The binder covered a surface made of a helix, several neighbouring strands and their loops on a kinase-like domain-containing protein from the fungus Mycena. All structures and effects described here came from a structural model and, although plausible, were never verified by experiment.

Target sequence: MGALQGPHQPEMVAVKMIRGQSINDSELRKFLQEVHTWSKLDNEHILPLRGITVQLGWTLSIISPWMANGSARKYVSSGSVDPGPLLRDIAEGLHYLHTREDPVYHGDLKGENVLISNGGRALLADFGFSALVDSSFSLSISEPLGGSPLWMAPEKLDGYDDSEATDVYSFAMLTLELFTRRNPFHGETSQNMIQDIKNGRRPRRPNPDSTRNRLTNDWWRLCQLCWDNDPARRWTTNEILRFRPRA

Starting minibinder, 70 residues: MEKFKLLSEKEAEELKEELKKDPDYEMKVFEFDDGGKIEIILDKEGKSVLVIVYDDGKPEFMLLPLEEEQ

The two are predicted to dock like this:
Amino acid sequence: MGALQGPHQPEMVAVKMIRGQSINDSELRKFLQEVHTWSKLDNEHILPLRGITVQLGWTLSIISPWMANGSARKYVSSGSVDPGPLLRDIAEGLHYLHTREDPVYHGDLKGENVLISNGGRALLADFGFSALVDSSFSLSISEPLGGSPLWMAPEKLDGYDDSEATDVYSFAMLTLELFTRRNPFHGETSQNMIQDIKNGRRPRRPNPDSTRNRLTNDWWRLCQLCWDNDPARRWTTNEILRFRPRA
Amino acid sequence: MEKFKLLSEKEAEELKEELKKDPDYEMKVFEFDDGGKIEIILDKEGKSVLVIVYDDGKPEFMLLPLEEEQ
């Protein structure tokens, strides 16, 4: 956490440290490519980049506005917040990324990577940096590395690149996450959940009481349309934004 | 708490030109296919003291932490 003194007014900032084993020019270039991509993004539902710092040999840091309401996962945890409006904000942000002249795919969409502004609006954060750290800086399987497998599309679990369809799949899992206030597949057991997902398994519909009856038939159908096993059958962000859930 | 300063275009350019003359600092330049670039000026310890982000040749300024001991 830090403070940014700008040419206009000071603001509170978050300082996110990314640690690698050893950072050479090639690894730094990969990090800077993601910084460069992020620096060009300008949308009300995209967390702005304020700057970076570099300490060669051990740390890189990302500087962004401080969001005192924290992540979407934390924000909905009390159960008092209807996730629907946040999910629309998230879909707007995702649509902005996907419809750019050079499309950007988030690659790790989940509740922890969505921040909530003081006005209660959702902003996408952490585009691609988790994968960069895992793959570019001597990737190790020692931690829960490889992103967030319960939110990952089956083809991404098979090693295919990010796409609009992989982000939409993750949006479906995020939708369920925010309504249930739990990880996808919460309470479900499996000897190999990754393999089950690749074979078409999807979360069971939660008990209505657990979502305070907020996960309506329309919201559930949206999840189903976005997490189809066939990437070509999944909704686009345009279809998600036209979605009008009935009470 | 770390403190950072966001420089105006003029401030960043003046500081960059000053630091380029000082052998205690090293400048690294990273260019991208779309015409963007990032310039980083490092001290002898490898710590960034100025970072400038450009979009299509026009600087969008990002600043280094002011902290610490001057």
């Amino acid at each position: 956490m830090g403070a940014l003194q700008g040419p206009h007014q000071p603001e509170m900032v978050a300082v996110k440290m990314i640690r690698g084993q050893s950072i050479n020019d090639s690894e730094l270039r990969k990090f800077l490519q993601e910084v460069h991509t992020w620096s060009k993004l300008d949308n009300e539902h995209i967390l702005p980049l304020r700057g970076i710092t570099v300490q060669l040999g051990w740390t890189l840091s990302i500087i962004s506005p401080w969001m005192a309401n924290g992540s979407a996962r934390k924000y909905v945890s009390s159960g008092s917040v209807d996730p629907g409006p946040l999910l629309r904000d998230i879909a707007e942000g995702l649509h902005y990324l996907h419809t750019r002249e050079d499309p950007v795919y988030h690659g790790d969409l989940k509740g922890e990577n969505v921040l909530i502004s003081n006005g209660g609006r959702a902003l996408l954060a952490d585009f691609g940096f988790s994968a960069l750290v895992d793959s570019s800086f001597s990737l190790s399987i020692s931690e829960p590395l490889g992103g967030s497998p319960l939110w990952m599309a089956p083809e991404k679990l098979d090693g295919y690149d990010d796409s609009e369809a992989t982000d939409v799949y993750s949006f479906a899992m995020l939708t369920l996450e925010l309504f249930t206030r739990r990880n996808p597949f919460h309470g479900e057991t499996s000897q190999n959940m990754i393999q089950d997902i690749k074979n078409g398994r999807r979360p069971r519909r939660p008990n209505p009481d657990s979502t305070r009856n907020r996960l309506t038939n329309d919201w559930w159908r949206l999840c189903q349309l976005c997490w189809d096993n066939d990437p070509a059958r999944r909704w686009t962000t345009n279809e998600i934004l036209r979605f009008r859930p009935r009470a | 708490m770390e403190k950072f300063k966001l420089l105006s275009e003029k401030e960043a350019e003046e500081l960059k030109e000053e630091l380029k003359k000082d052998p205690d600092y090293e400048m690294k330049v990273f260019e991208f296919d779309d015409g963007g670039k990032i310039e980083i000026i490092l001290d002898k310890e490898g710590k960034s003291v100025l970072v400038i982000v450009y979009d299509d040749g026009k600087p969008e300024f990002m600043l280094l932490p002011l902290e610490e001991e001057q």

In the starting complex, the binder's first strand paired with target A3 and Q5 through backbone hydrogen bonds. Its second and third strands lay against the target helix spanning D25 to K40, and the loop after them met target V54, Q55 and L56. Each round mutated the incumbent, the best design so far, and was compared with it.

Round 1 logged K28→Y, and predicted affinity for the target worsened. On the binder's second strand, K28 had formed a salt bridge with target D25, whereas the uncharged tyrosine found no lasting partner. Losing the charge pair probably outweighed a new contact between binder F61 and target S39.

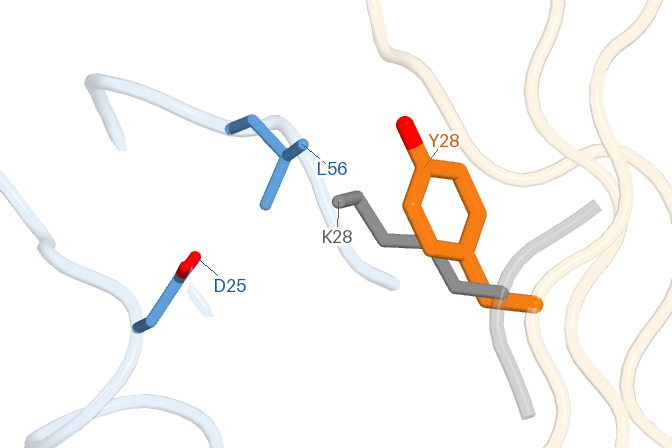
K28→Y is shown with target D25 and L56, with the old side chain in gray, the new one in orange and target residues in blue. Throughout, dashed lines are the polar contacts of just the one model drawn; some don't hold up in repeat predictions, and the text doesn't count them.

In round 2, G46→D + V51→L was predicted to reduce affinity compared with the incumbent. The loop aspartate kept glycine's backbone hydrogen bond to target L56 and added packing there, while the fourth-strand leucine rested on target I52 as valine had. Binder I38 lost contact with target H36. Restricting a glycine loop or enlarging a packed side chain could each cause strain, but the two were not tested separately.

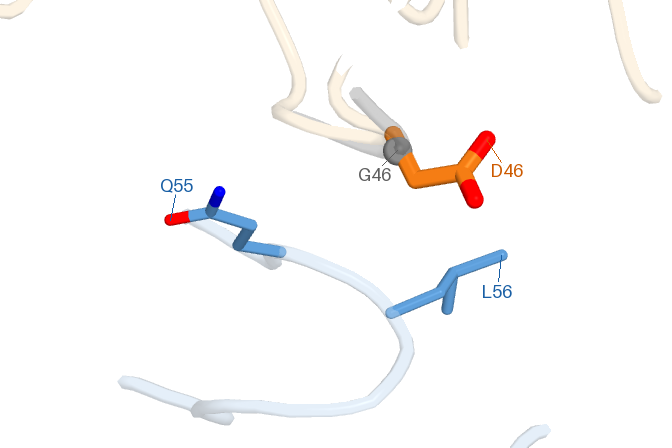
G46→D is shown beside target Q55 and L56.

Round 3 weighed S48→I against the incumbent, and its modelled binding was judged far worse. This loop serine had packed against target V54 and made two hydrogen bonds to its backbone, one from the main chain and one from the hydroxyl. With isoleucine, the binder could not be placed reliably. A branched side chain with no hydroxyl probably suited this close approach poorly.

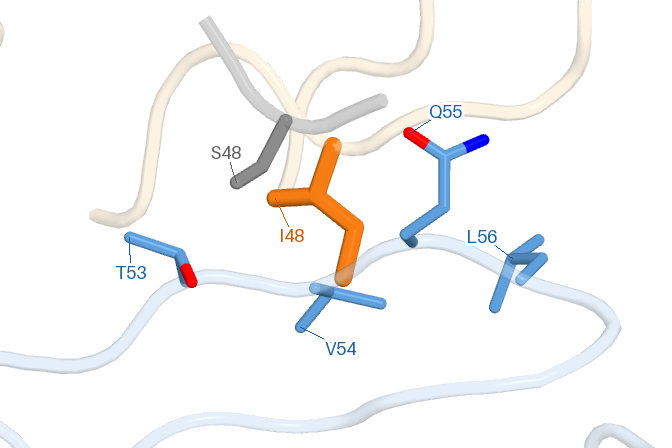
S48→I is laid onto the earlier design's pose, beside target T53, V54, Q55 and L56.

For K5→Y in round 4, predicted binding stayed about the same. The first-strand lysine had only grazed target L4 and Q5, and tyrosine settled against Q5. Binder L6 gained contact with target L4 while binder I38 lost target H36. The exchange brought no clear benefit, and the mutation was not kept.

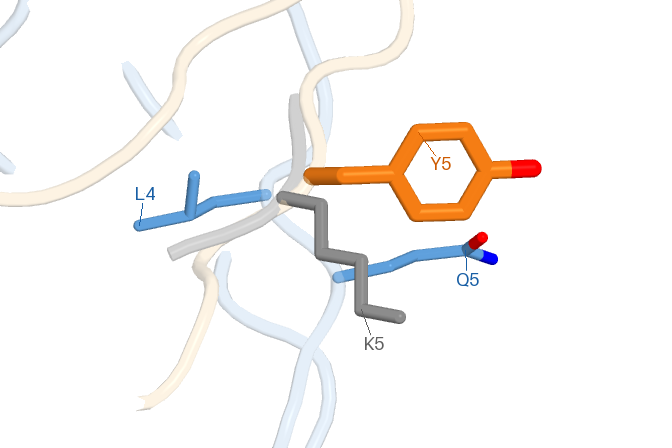
K5→Y is shown with target L4 and Q5.

Round 5 logged I40→L + D55→Y, and computed affinity was maintained. On the binder's third strand, position 40 traded one hydrophobic partner, target L32, for another, V54. On the fourth, tyrosine lay against target K40, which aspartate had scarcely reached. Binder L6 also picked up target L4, but these shifts left the incumbent in place.

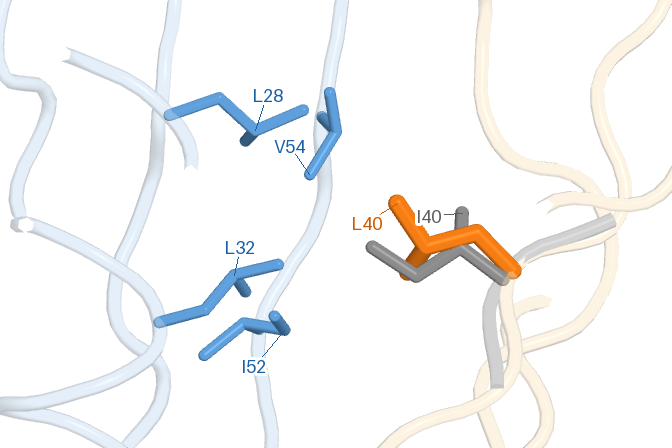
I40→L is shown among target L28, L32, I52 and V54.

In round 6, L6→E was predicted to preserve the incumbent's affinity. This first-strand position kept its backbone hydrogen bond to target Q5 and exchanged packing on target P7 for packing on L4 and a salt bridge with R50. The cost of stripping water from the charges may have offset their attraction.

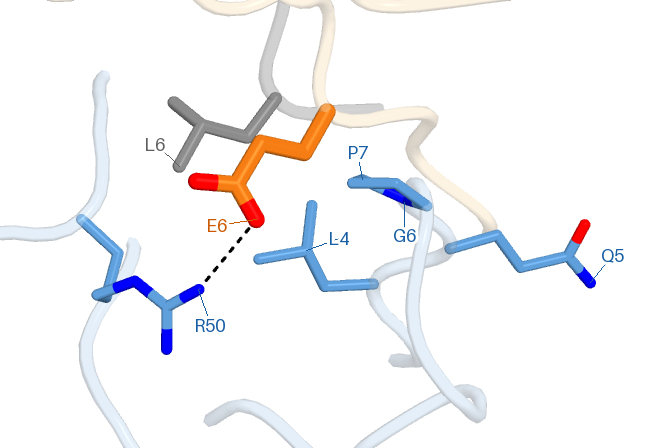
L6→E is shown with target L4, Q5, P7 and R50.

Round 7 set L66→H against the incumbent, and its modelled binding was judged equivalent. The leucine, in a loop near the binder's C-terminus, had merely brushed target Q5, and histidine made no consistent contact. The position appeared too peripheral to matter much.

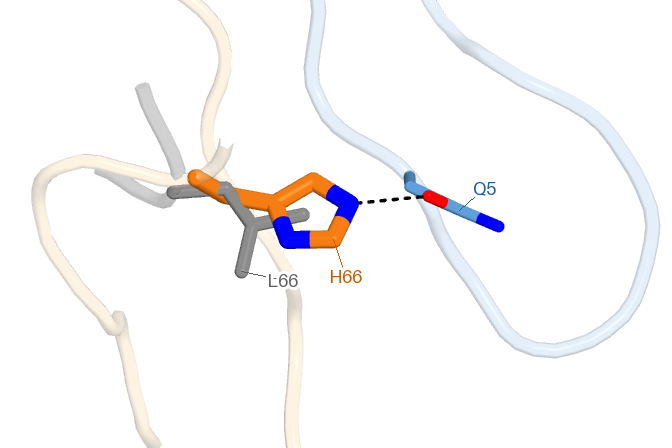
L66→H is shown with target Q5.

For F30→I + S48→V in round 8, predicted binding deteriorated sharply, and no dependable pose emerged. Binder F30, on the second strand, had covered target L28, R29 and L32, while binder S48 had hydrogen-bonded to target V54. Valine, like the isoleucine of round 3, replaced serine's hydroxyl with branched hydrocarbon. That made position 48 the likelier cause, although a contribution from F30→I could not be excluded.

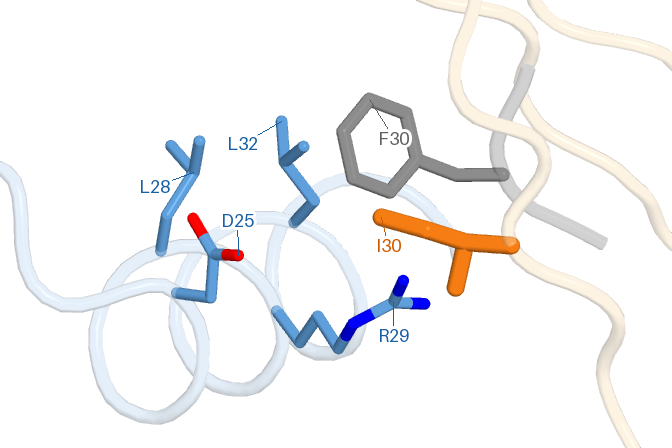
F30→I is shown with target D25, L28, R29 and L32.

Round 9 logged F4→L + K47→L, and expected affinity worsened. On the first strand, leucine retained the backbone bonds to target A3 and Q5 and the packing on T53 and I63, but lost the ring's contacts with target L4 and V15. Binder loop position 47 leaned on target Q55 before and after, and binder L6 gained target L4. An underfilled hydrophobic patch was a plausible explanation, though neither mutation was tested alone.

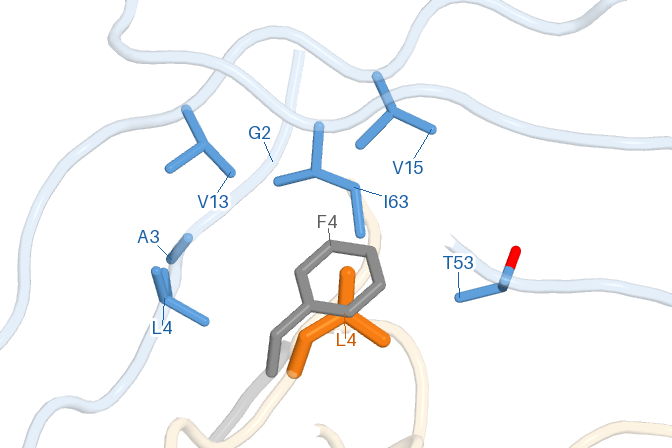
F4→L is shown among target A3, L4, V13, V15, T53 and I63.

In round 10, F32→H was predicted to reduce affinity greatly relative to the incumbent. The second-strand phenylalanine had rested on L32, Q33 and H36 of the target helix, and with histidine the binder's placement became uncertain. The smaller, more polar ring was probably a poor substitute for a broad hydrophobic face.

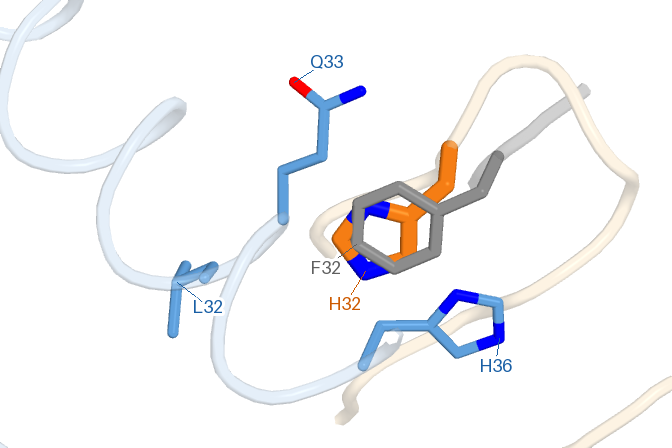
F32→H is shown beside target L32, Q33 and H36.

Round 11 compared F30→V + V53→T with the incumbent, and computed binding was judged equivalent. Valine at binder position 30 still reached target R29 and L32, though not L28. On the fourth strand, threonine gave up a marginal contact with target S39. Neither mutation was kept, but the pair suggested that position 30 did not strictly need an aromatic ring.

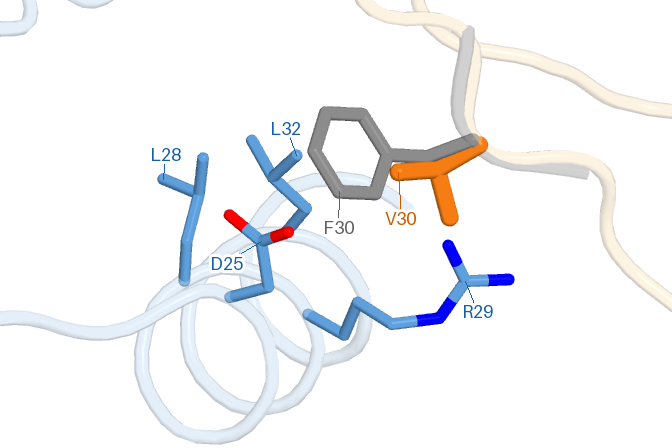
F30→V is shown with target D25, L28, R29 and L32.

For F61→I in round 12, predicted binding improved, and the variant became the incumbent. The fifth-strand phenylalanine had made no stable contact, whereas isoleucine packed against target L49 and R50. Binder K5 also settled against target Q5. The compact, branched side chain apparently fitted a surface that the flat ring had left unused.

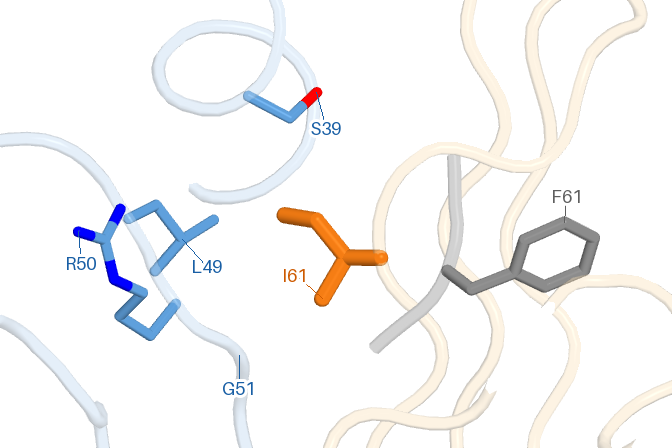
F61→I is shown with target S39, L49, R50 and G51.

Round 13 logged L6→A. Predicted affinity improved, and the mutation was carried forward with F61→I. In the incumbent, binder L6 had offered only its backbone hydrogen bond to target Q5. Alanine kept this and packed against target L4, while binder K47 lost contact with target Q55. Glutamate had also reached target L4 without benefit, so the contacts did not fully explain the gain.

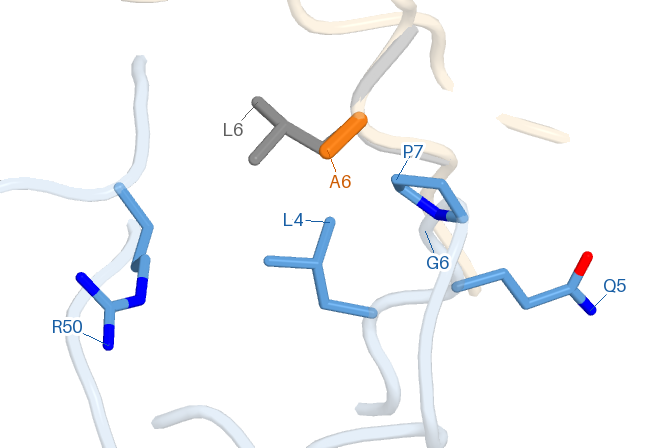
L6→A is shown with target L4, Q5, P7 and R50.

In round 14, F30→R was predicted to reduce affinity severely compared with the incumbent. Arginine formed a salt bridge with target D25, hydrogen-bonded to the backbone of target I23 and lay against target L28 and W58. These contacts came in a different binding pose, however, without phenylalanine's packing on target R29 and L32. The original arrangement seemed to favor a nonpolar residue here.

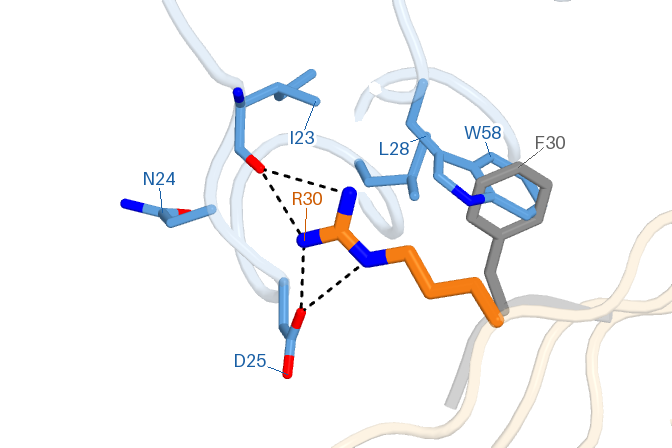
F30→R is shown near target I23, D25, L28 and W58, with the old binder laid onto the new pose.

Round 15 weighed G36→H against the incumbent, and its modelled binding was judged far worse. The third-strand glycine had only skimmed target H36, while the new histidine pressed against target H36 and K40. Added contact did not itself explain the loss. Possibly the absence of a side chain had let the binder's sheet sit close to the helix.

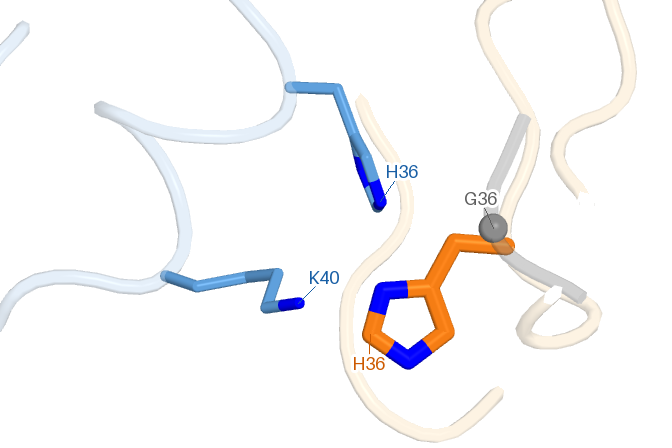
Binder G36→H is shown beside target H36 and K40.

For V51→S in round 16, predicted binding persisted essentially unchanged, and valine was retained. Serine replaced packing on target I52 with a hydrogen bond to that residue's backbone, and binder I61 picked up target R50 again. A small polar side chain apparently compensated for the lost hydrophobic contact because a backbone partner lay within reach.

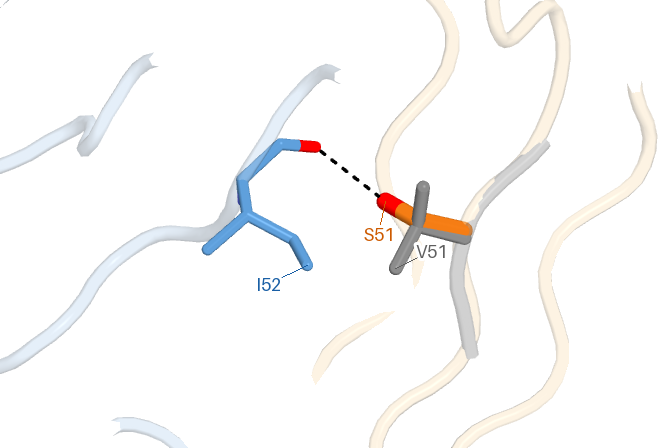
V51→S is shown beside target I52.

Round 17 logged V53→I + D55→N. Computed affinity improved, and both fourth-strand mutations joined the incumbent. Valine had lightly touched target S39, and isoleucine brushed target V35 and L49 as well. Aspartate had hardly met target K40, whereas asparagine packed against it and hydrogen-bonded to both the backbone and side chain of target S39. An amide can donate hydrogen bonds that a carboxylate cannot, which offered a likely reason, but the gain belonged to the pair.

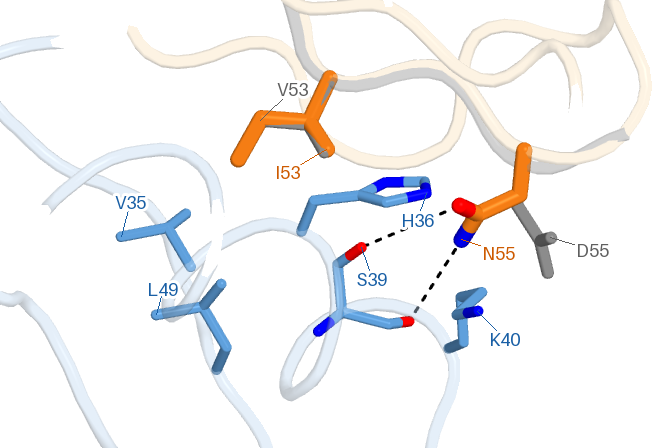
V53→I + D55→N is shown with target V35, H36, S39, K40 and L49.

In round 18, I38→R was predicted to reduce affinity greatly compared with the incumbent. The third-strand isoleucine had nestled against target L32 and V35. Arginine kept the first contact, lost the second, packed against target H36 and hydrogen-bonded to target H36 and S39. Those bonds probably could not repay the cost of putting a long, charged side chain into a hydrophobic part of the interface.

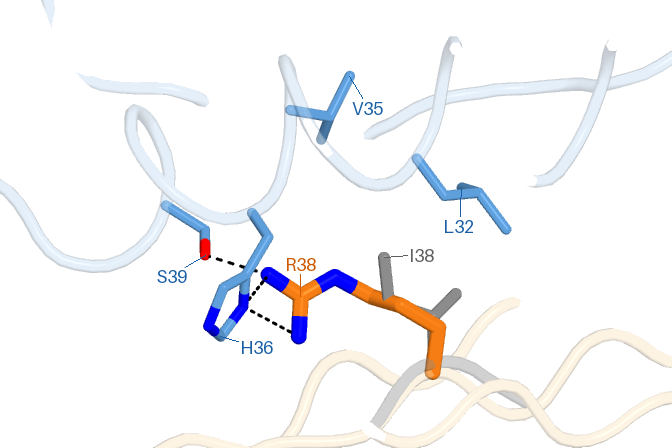
I38→R is shown with target L32, V35, H36 and S39.

The best design overall was the round 17 variant, carrying L6→A + V53→I + D55→N + F61→I. Its predicted binding was far better than that of the starting design, and its interface was modelled with confidence.

Final sequence: MEKFKALSEKEAEELKEELKKDPDYEMKVFEFDDGGKIEIILDKEGKSVLVIIYNDGKPEIMLLPLEEEQ

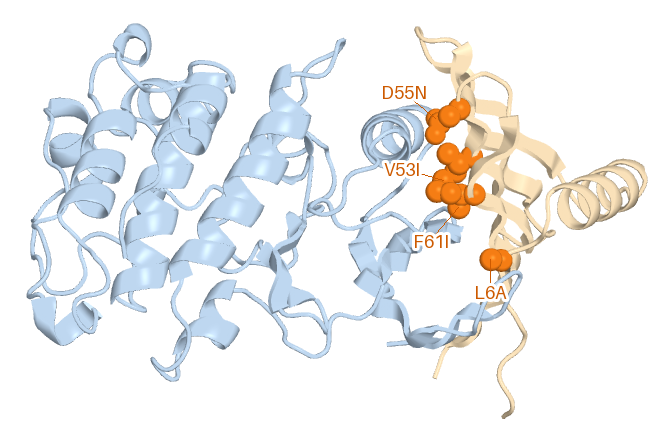
The whole final complex is shown with the target in pale blue, the binder in pale orange and the side chains that differ from the start as orange spheres.

The predictions favored a binder that combined backbone hydrogen bonds to the target's strands with hydrophobic cover for its helix. Binder positions 2, 4 and 6 paired with target A3 and Q5. The preferred design had a large aromatic residue at position 4, spanning target L4, V13, V15, T53 and I63, and a small alanine at 6. In the binder's loop, G46 bonded to target L56, and position 48 appeared to need serine's small size or its hydroxyl beside target V54.

Along the helix, the predictions favored binder F32 and I38 over target L32 and its neighbours, a nonpolar residue at binder position 30, glycine at 36, and lysine at 28 opposite target D25. Isoleucine at binder position 61 extended the interface to target L49, and asparagine at 55, introduced together with isoleucine at 53, engaged target S39 and K40. Binder positions 5 and 66 tolerated the changes tried, and 51 accepted serine.

The changes most strongly disfavored in the predictions were arginine at binder position 30 or 38, histidine at 32 or 36, and a branched hydrophobic residue at 48. Several of these added contacts and still fared far worse, which suggested that matching each site's size and polarity mattered more than touching more of the target.